A nanobody and its variants against the UPF0235 protein Hhal_0948

The starting design is a nanobody (VHH) of 124 residues, modelled with its CDR2 and CDR3 loops against the UPF0235 protein Hhal_0948 from Halorhodospira. Every structure and effect on binding described here is a computed estimate, plausible perhaps, but not a measurement.

Target sequence: MPWITPDPEQDAWLVHVRVTPRAKRESLDVEGERLRVRLNTPPVDGKANTALRKLLARQFGVAKSAVSLLRGERSRDKTVRITAPKQWPAGLPHPGEPPAP

Starting design: DVQLVESGGGLVQPGGSLRLSCAASGRTSSLGAMGWFRQAPGKEREFIGAIPIISGSTYYAVSEKGRFTISRDNSKNTLYLQMNSLRPEDTAVYYCAAKENFSITRRAELYDYWGQGTLVTVSS

Folding the sequences together gives this model.
């Protein structure tokens, strides 16, 4: 399964995230089927989730309210919906390309 | 503003193929996604598929049963719809649409720009 998939019913993307807390630097890296997100926060669910939403909102150019945590509130493996992004994060690959017709 | 102009419609026999083009002009740097819809007489507008601009020229988002394929040429700001194995029920006006954010959606009301449409008639 790719790290990001479209959600056309919601005008959005679904991002399959793996969070690494207590990182010295924030970063985004695609690792197989997940986007690894390194956060400079303790592994307290509320703080990590808030930092995750803030980072993704900035990277995709949307308000934090357009970043919804759908699954994994208390897990390092999360599914995040990003609605109507206005930009694409620098350095990340584009969505998986389907086969050409 | 952005203008979308479809071309390539016409009369085709069942089993035939047709490629539609949609040329975008104007403030095309504001576009984040483009797509195709169609509307047959007496029916509601139907979503065919869309492609985010960031995918370059070859991103494919949605297709019914593998007969239709969407592609894009970034250098020409042109969206294509390749239609194969055409049937009389594919007869419709085909519309190109575009929106400013990068997400793909089937919801027609979320597309900001529309072409005037190109008629495709599949006649046995």
């Amino acid at each position: 399964m790719p790290w990001i998939t479209p959600d056309p019913e919601q005008d959005a993307w679904l991002v399959h995230v793996r969070v690494t807390p207590r990182a010295k630097r924030e970063s985004l890296d695609v690792e197989g089927e997940r986007l690894r997100v390194r956060l400079n926060t303790p592994p307290v669910d509320g703080k990590a989730n808030t930092a995750l939403r803030k980072l993704l909102a900035r990277q995709f150019g949307v308000a934090k309210s357009a970043v919804s945590l759908l699954r994994g509130e208390r897990s390092r493996d999360k599914t995040v919906r990003i609605t109507a992004p206005k930009q694409w994060p620098a350095g990340l690959p584009h969505p998986g390309e389907p086969p050409a017709p | 503003d952005v203008q979308l102009v479809e071309s390539g419609g016409g009369l085709v026999q069942p089993g035939g193929s047709l490629r539609l083009s949609c040329a975008a002009s104007g403030r095309t740097s504001s576009l984040g996604a483009m797509g195709w819809f169609r509307q047959a007489p007496g029916k509601e507008r139907e979503f065919i598929g869309a492609i985010p601009i960031i995918s370059g020229s070859t991103y494919y988002a949605v297709s019914e049963k593998g007969r239709f394929t969407i592609s894009r040429d970034n250098s020409k700001n042109t969206l294509y719809l390749q239609m194969n194995s055409l049937r009389p029920e594919d007869t419709a006006v085909y519309y190109c649409a575009a929106k400013e954010n990068f997400s793909i959606t089937r919801r027609a009301e979320l597309y900001d720009y529309w072409g005037q449409g190109t008629l495709v008639t599949v006649s046995s």

Numbering is sequential along each chain and follows no antibody scheme. The site joins an acidic stretch of the target, Asp7 to Trp13, with loop residues between Ala84 and Glu97. In the binder's CDR2, Pro52 rests on target Trp13, and Ile54 lies against target Trp88, His94 and Pro95. In CDR3, Asn101 and Phe102 cover target Ala84 to Gln87, while Lys99, Ser103, Thr105 and Leu110 gather around target Asp11. Binder Arg106 forms a salt bridge with target Glu9.

1. The substitution p.Ile54His gives a poorer predicted binder than the starting design. Isoleucine fits against target Trp88, His94 and Pro95, with a backbone hydrogen bond to His94, whereas histidine only grazes His94 and Glu97. A new contact between binder Ile104 and target Trp13 apparently fails to repay the loss.

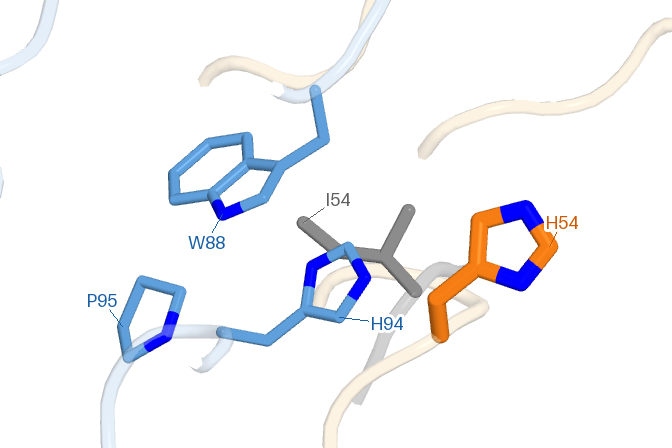
The substitution p.Ile54His, with the old side chain in gray, the new one in orange and target Trp88, His94 and Pro95 in blue. Only one of the repeated predictions is pictured each time, with dashes for its possible hydrogen bonds; some don't hold up in repeat predictions, and the text doesn't count them.

2. With p.Asn101Tyr, the design comes out behind the start in the prediction. Tyrosine keeps asparagine's contact with target Ala84 and also reaches Lys86, so the contacts do not explain the setback.

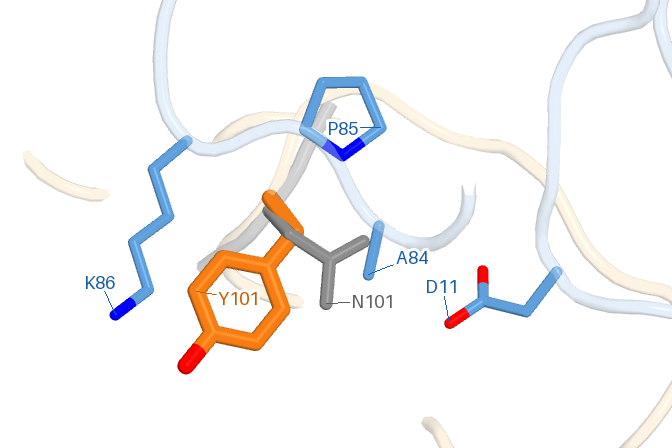
The substitution p.Asn101Tyr beside target Asp11, Ala84, Pro85 and Lys86.

3. At the same position, p.Asn101Ser yields a better predicted binder, which becomes the best design so far. Serine touches target Ala84 just as asparagine does. It may suit the local shape of CDR3, but no change in contacts accounts for the gain.

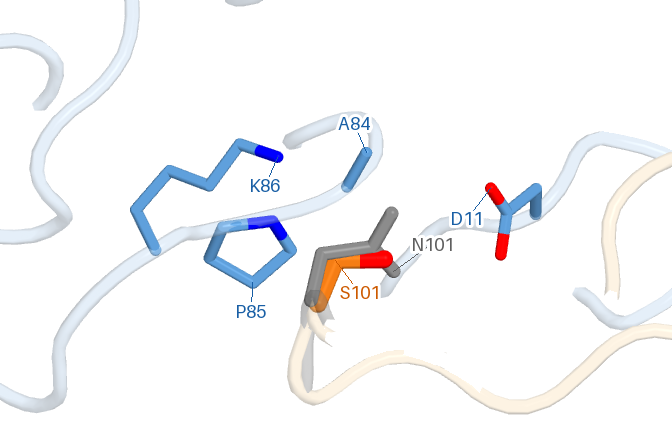
The substitution p.Asn101Ser near target Asp11, Ala84, Pro85 and Lys86.

4. The pair p.Ser101Asp/p.Thr105Ser falls far behind the Ser101 design in the prediction. Beforehand, binder Ser101 touches target Ala84, and binder Thr105 rests on target Asp11 while hydrogen bonding to the Pro8 backbone. The variant cannot be placed reliably. An added carboxylate near an acidic surface, the loss of threonine's methyl group, or both could be responsible.

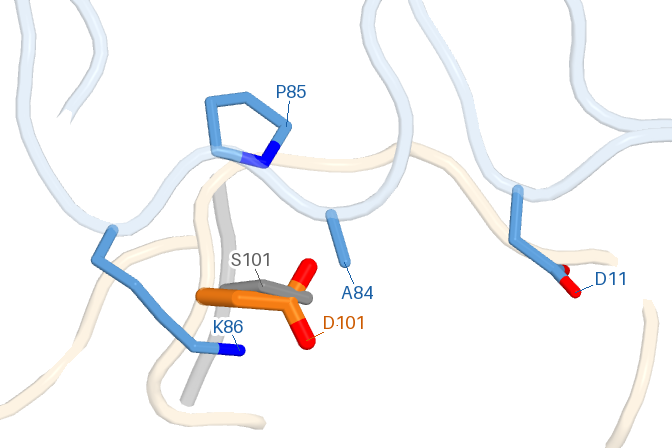
The substitution p.Ser101Asp with target Asp11, Ala84, Pro85 and Lys86.

5. Combining p.Ser101Gly/p.Ser103Asp makes a much poorer predicted binder, with no dependable binding geometry. Binder Ser103 normally hydrogen bonds to both the side chain and the backbone of target Asp11, so aspartate would probably bring like charges together. Glycine may also loosen the loop beside target Ala84, and the two effects cannot be separated.

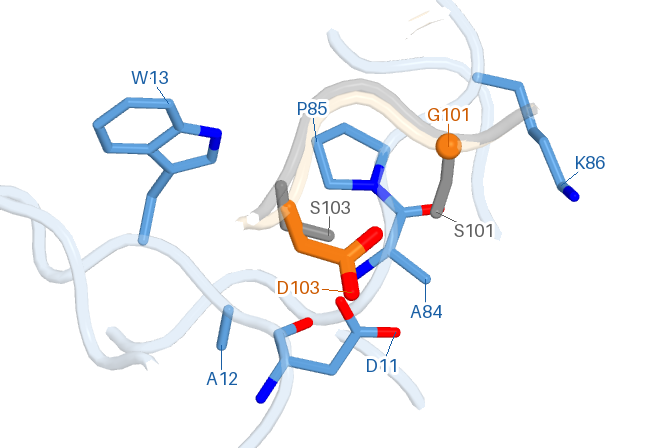
The p.Ser101Gly/p.Ser103Asp variant laid onto the earlier design's pose, with target Asp11 to Trp13 and Ala84 to Lys86.

6. The variant p.Phe102Ile/p.Thr105Tyr comes out far behind in the prediction, and its position on the target is uncertain. Binder Phe102 had lain along target Pro85, Lys86 and Gln87, its backbone bonded to that of Pro85. Branching close to the backbone could disturb this pairing, while tyrosine could crowd threonine's place by target Pro8 and Asp11.

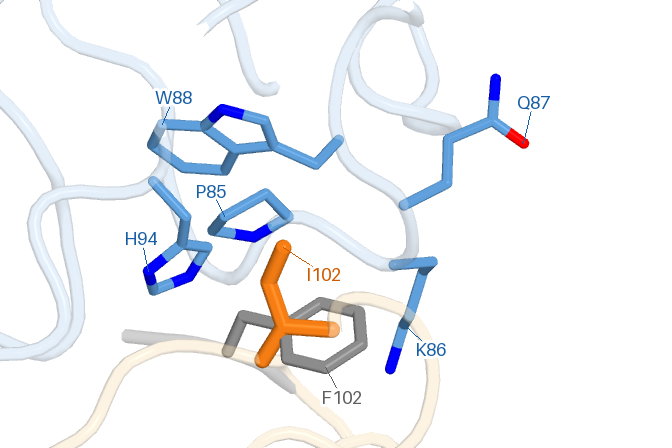
The substitution p.Phe102Ile against target Pro85 to Trp88 and His94.

7. Introducing p.Arg106Trp/p.Arg107Glu produces a far poorer predicted binder, for which no convincing complex emerges. In the best design so far, binder Arg106 has a salt bridge to target Glu9 and a backbone hydrogen bond with Pro8, and binder Arg107 brushes the same glutamate. Removing both positive charges and adding a negative one plausibly suits this acidic patch badly, though neither substitution is tested alone.

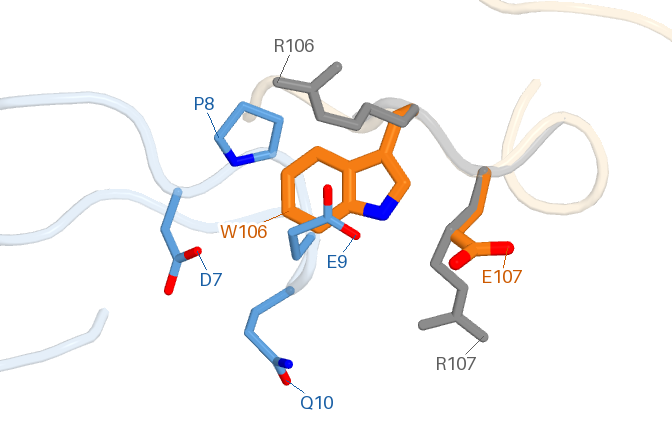
The p.Arg106Trp/p.Arg107Glu variant superimposed on the earlier design's pose, beside target Asp7 to Gln10.

8. In CDR2, p.Pro52Tyr comes out ahead in the prediction and is carried forward with Ser101. Where proline meets only target Trp13, the broad tyrosine ring spans Trp13 and His94, a likely source of the advantage. Its surroundings adjust too: binder Ser55 now touches and hydrogen bonds to target His94, and binder Phe102 reaches target Trp88. In exchange, binder Ile54 gives up its hydrogen bond to target His94 and its contact with Pro95, and binder Ser103 leaves target Ala12.

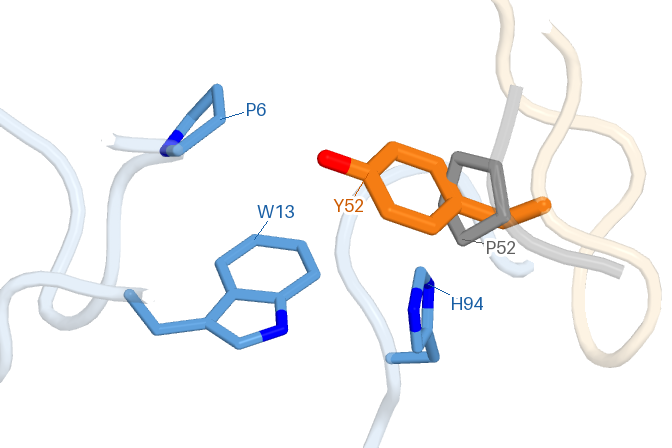
The substitution p.Pro52Tyr among target Pro6, Trp13 and His94.

9. Replacing that ring through p.Tyr52Asp leaves a much poorer predicted binder. Aspartate touches and hydrogen bonds to target His94 but no longer covers Trp13. Binder Ile54 also loses target Trp88, and binder Ser55 its bond to target His94, although binder Ser103 regains target Ala12. A short, charged side chain seems unable to stand in for the aromatic surface.

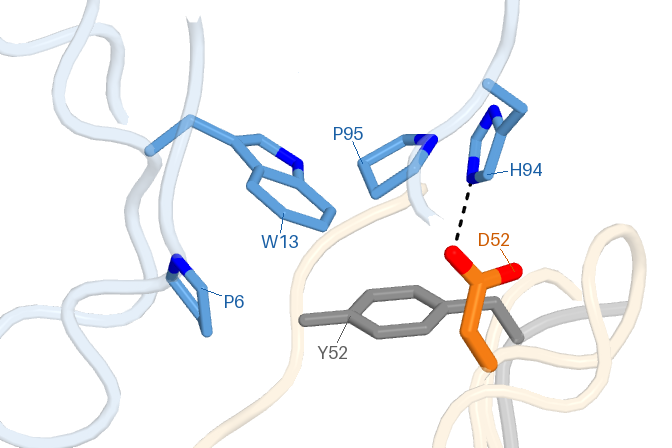
The substitution p.Tyr52Asp with target Pro6, Trp13, His94 and Pro95.

10. The prediction puts p.Tyr59Glu behind the best design so far. Binder Tyr59 leans on target Pro8, whereas glutamate makes only a glancing contact with target Pro6. Aromatic rings often pair well with proline rings, and losing that pairing is the probable cost.

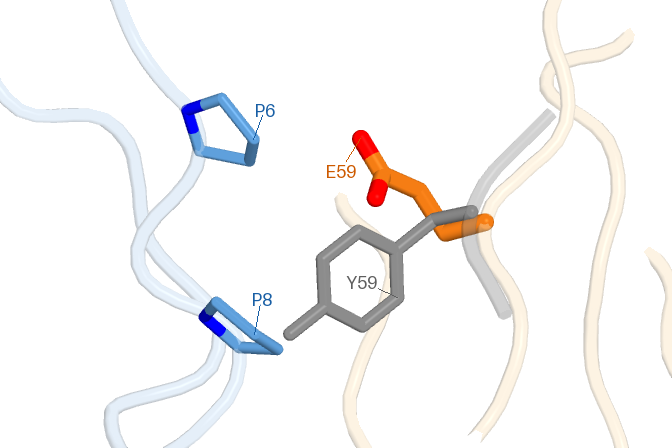
The substitution p.Tyr59Glu next to target Pro6 and Pro8.

11. The variant p.Ser101Glu comes out about level in the prediction, so serine stays. Glutamate retains the contact with target Ala84 and adds a salt bridge to Lys86, but binder Ser103 loses its hydrogen bond to the backbone of target Asp11. Gain and loss may roughly cancel.

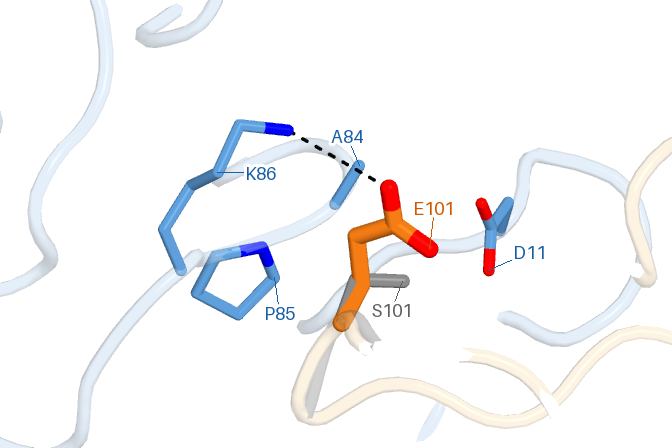
The substitution p.Ser101Glu beside target Asp11, Ala84, Pro85 and Lys86.

12. On its own, p.Thr105Tyr makes a far poorer predicted binder, lacking any reliable placement. Threonine offers a hydroxyl to the backbone of target Pro8 while fitting against Asp11, and tyrosine presumably holds its hydroxyl too far out on too bulky a support. This substitution could therefore suffice to explain trial 6, leaving the effect of binder Ile102 unknown.

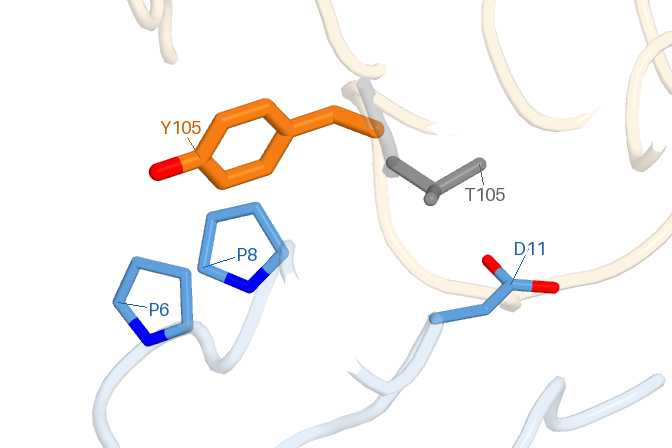
The p.Thr105Tyr variant laid onto the earlier design's pose, with target Pro6, Pro8 and Asp11.

13. With p.Tyr59Arg/p.Ser103Asn, the design drops far behind in the prediction, and its new contacts cannot be trusted. Arginine removes the ring that rests on target Pro8, while asparagine enlarges the residue bonded to target Asp11. Either change could unsettle the interface.

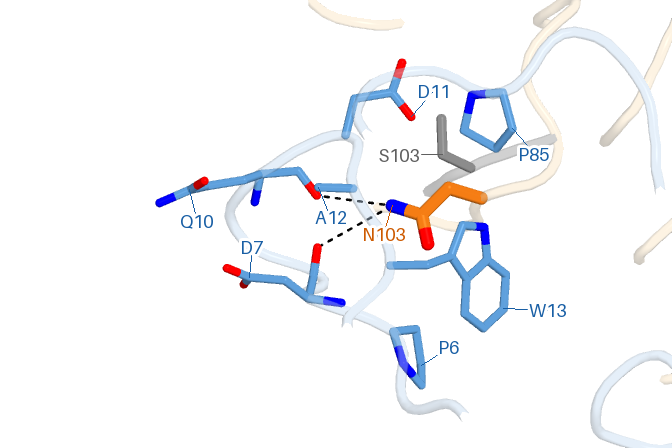
The substitution p.Ser103Asn among target residues including Asp11, Ala12, Trp13 and Pro85.

14. The combination p.Ile54His/p.Phe102Leu is a better predicted binder, and both substitutions are kept. Leucine preserves phenylalanine's contacts with target Pro85 to Trp88 and its backbone hydrogen bonds to Trp13 and Pro85. Histidine keeps isoleucine's contact with target His94 but not with Trp88. Meanwhile binder Tyr52 gains a hydrogen bond to target His94 and contact with Pro95, binder Ser103 meets target Trp13, and binder Ser55 lets go of target His94. A better seated Tyr52 may explain the gain. Since His54 is unfavorable in trial 1, it may depend on its new neighbors, or leucine may supply the whole benefit.

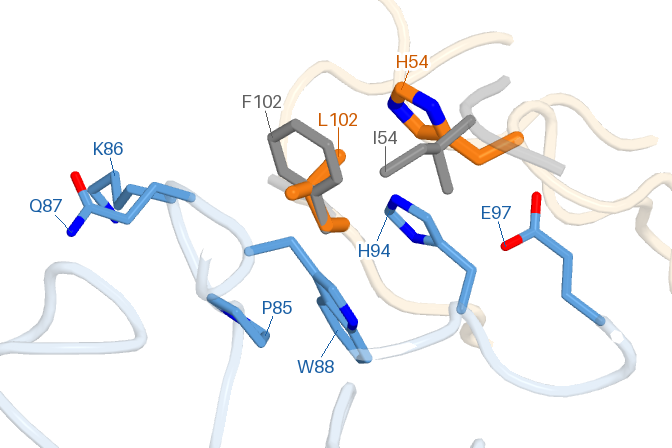
The substitutions p.Ile54His/p.Phe102Leu with target Pro85 to Trp88, His94 and Glu97.

15. Made on this new background, p.His54Phe/p.Thr105His comes out far behind in the prediction, with no well-defined binding mode. Binder His54 had rested on target His94, and binder Thr105 had linked target Pro8 and Asp11. Trial 12 casts suspicion on a ring at binder position 105, but phenylalanine may contribute too.

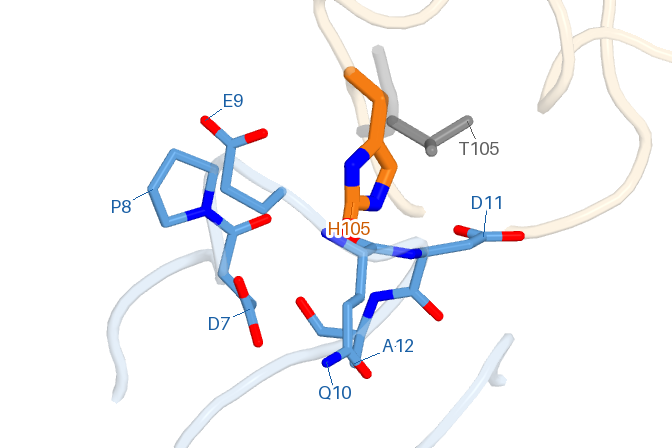
The substitution p.Thr105His along target Asp7 to Ala12.

16. The single substitution p.Ile104Asp gives a much poorer predicted binder that cannot be positioned with confidence. Isoleucine only skims target Asp7, Pro8, Asp11 and Ala12, so lost contact hardly explains so large an effect. Repulsion from the target's aspartates or a change in the shape of CDR3 is more plausible.

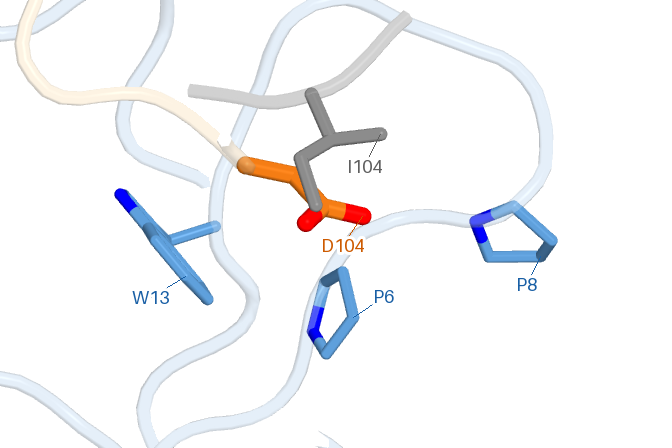
The substitution p.Ile104Asp near target Pro6, Pro8 and Trp13.

17. After p.Tyr52Gln, the design lands far behind in the prediction. Tyrosine lies against target Trp13, His94 and Pro95 and hydrogen bonds to His94, while glutamine merely brushes Trp13, Trp88 and His94. Binder Ser55 returns to target His94, and binder Ser103 shifts from target Trp13 to Ala12. Because neutral glutamine fares badly, as aspartate does, the missing ring is the likely common cause.

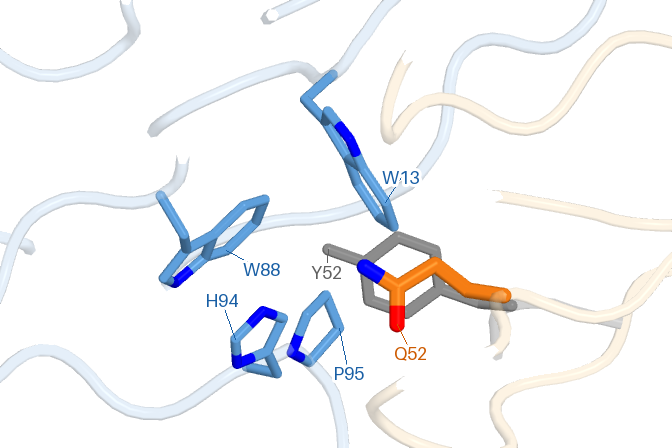
The substitution p.Tyr52Gln among target Trp13, Trp88, His94 and Pro95.

18. The variant p.Ser103Lys is a far poorer predicted binder, and its arrangement on the target is unresolved. Serine fits against target Asp11 and Trp13, bonding to the aspartate's backbone and side chain. Lysine has the complementary charge but is probably too long for this close fit.

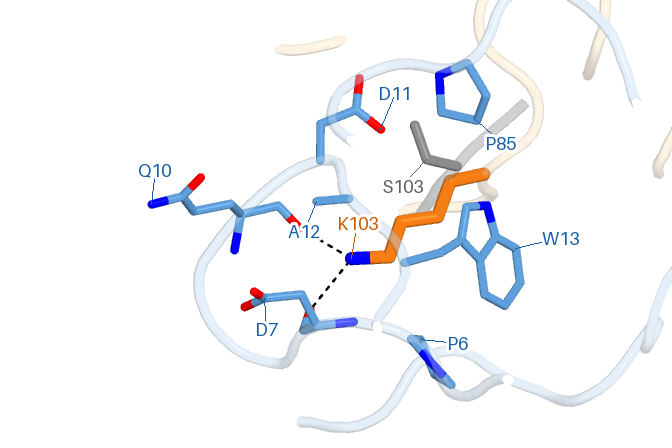
The substitution p.Ser103Lys with target residues including Asp7, Asp11, Trp13 and Pro85.

The best design overall is that of trial 14, which carries p.Pro52Tyr/p.Ile54His/p.Asn101Ser/p.Phe102Leu. It is a far better predicted binder than the start, and its interface is modelled with confidence.

Final design: DVQLVESGGGLVQPGGSLRLSCAASGRTSSLGAMGWFRQAPGKEREFIGAIYIHSGSTYYAVSEKGRFTISRDNSKNTLYLQMNSLRPEDTAVYYCAAKESLSITRRAELYDYWGQGTLVTVSS

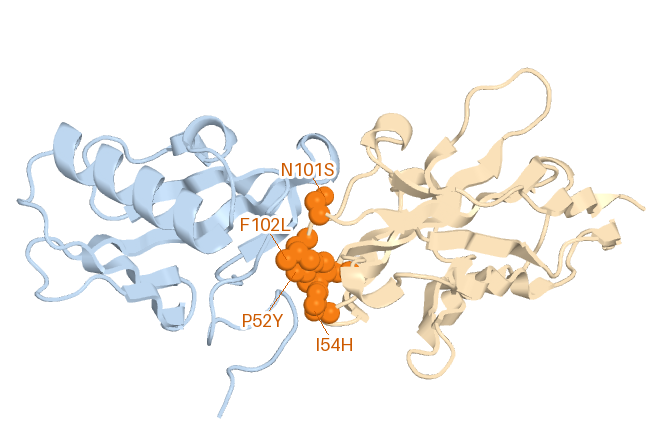
The whole final complex, with the target in pale blue, the binder in pale orange and side chains that differ from the start as orange spheres.

Against the target's ring-shaped side chains, the predictions favor aromatic residues in CDR2: binder Tyr52 on target Trp13, His94 and Pro95, and binder Tyr59 on target Pro8. Binder Ser55 and Ser57 add hydrogen bonds to the backbone of target Pro95. In CDR3, leucine or phenylalanine at position 102 supplies a hydrophobic surface along target Pro85 to Trp88, although binder Leu102 and His54 are shown to be favored only as a pair. At binder position 101, serine and glutamate serve about equally, and asparagine and tyrosine less well.

Against the acidic stretch, the predictions favor small hydroxyl side chains, binder Ser103 and Thr105, bonded to target Asp11 and Pro8. The best design also retains binder Lys99 and Arg106 opposite target Asp11 and Glu9. The changes to avoid in the binder are bulky residues at 103 or 105, acidic residues at 104 and probably at 103 and 107, and the exchange of either Tyr52 or Tyr59 for a polar side chain without a ring.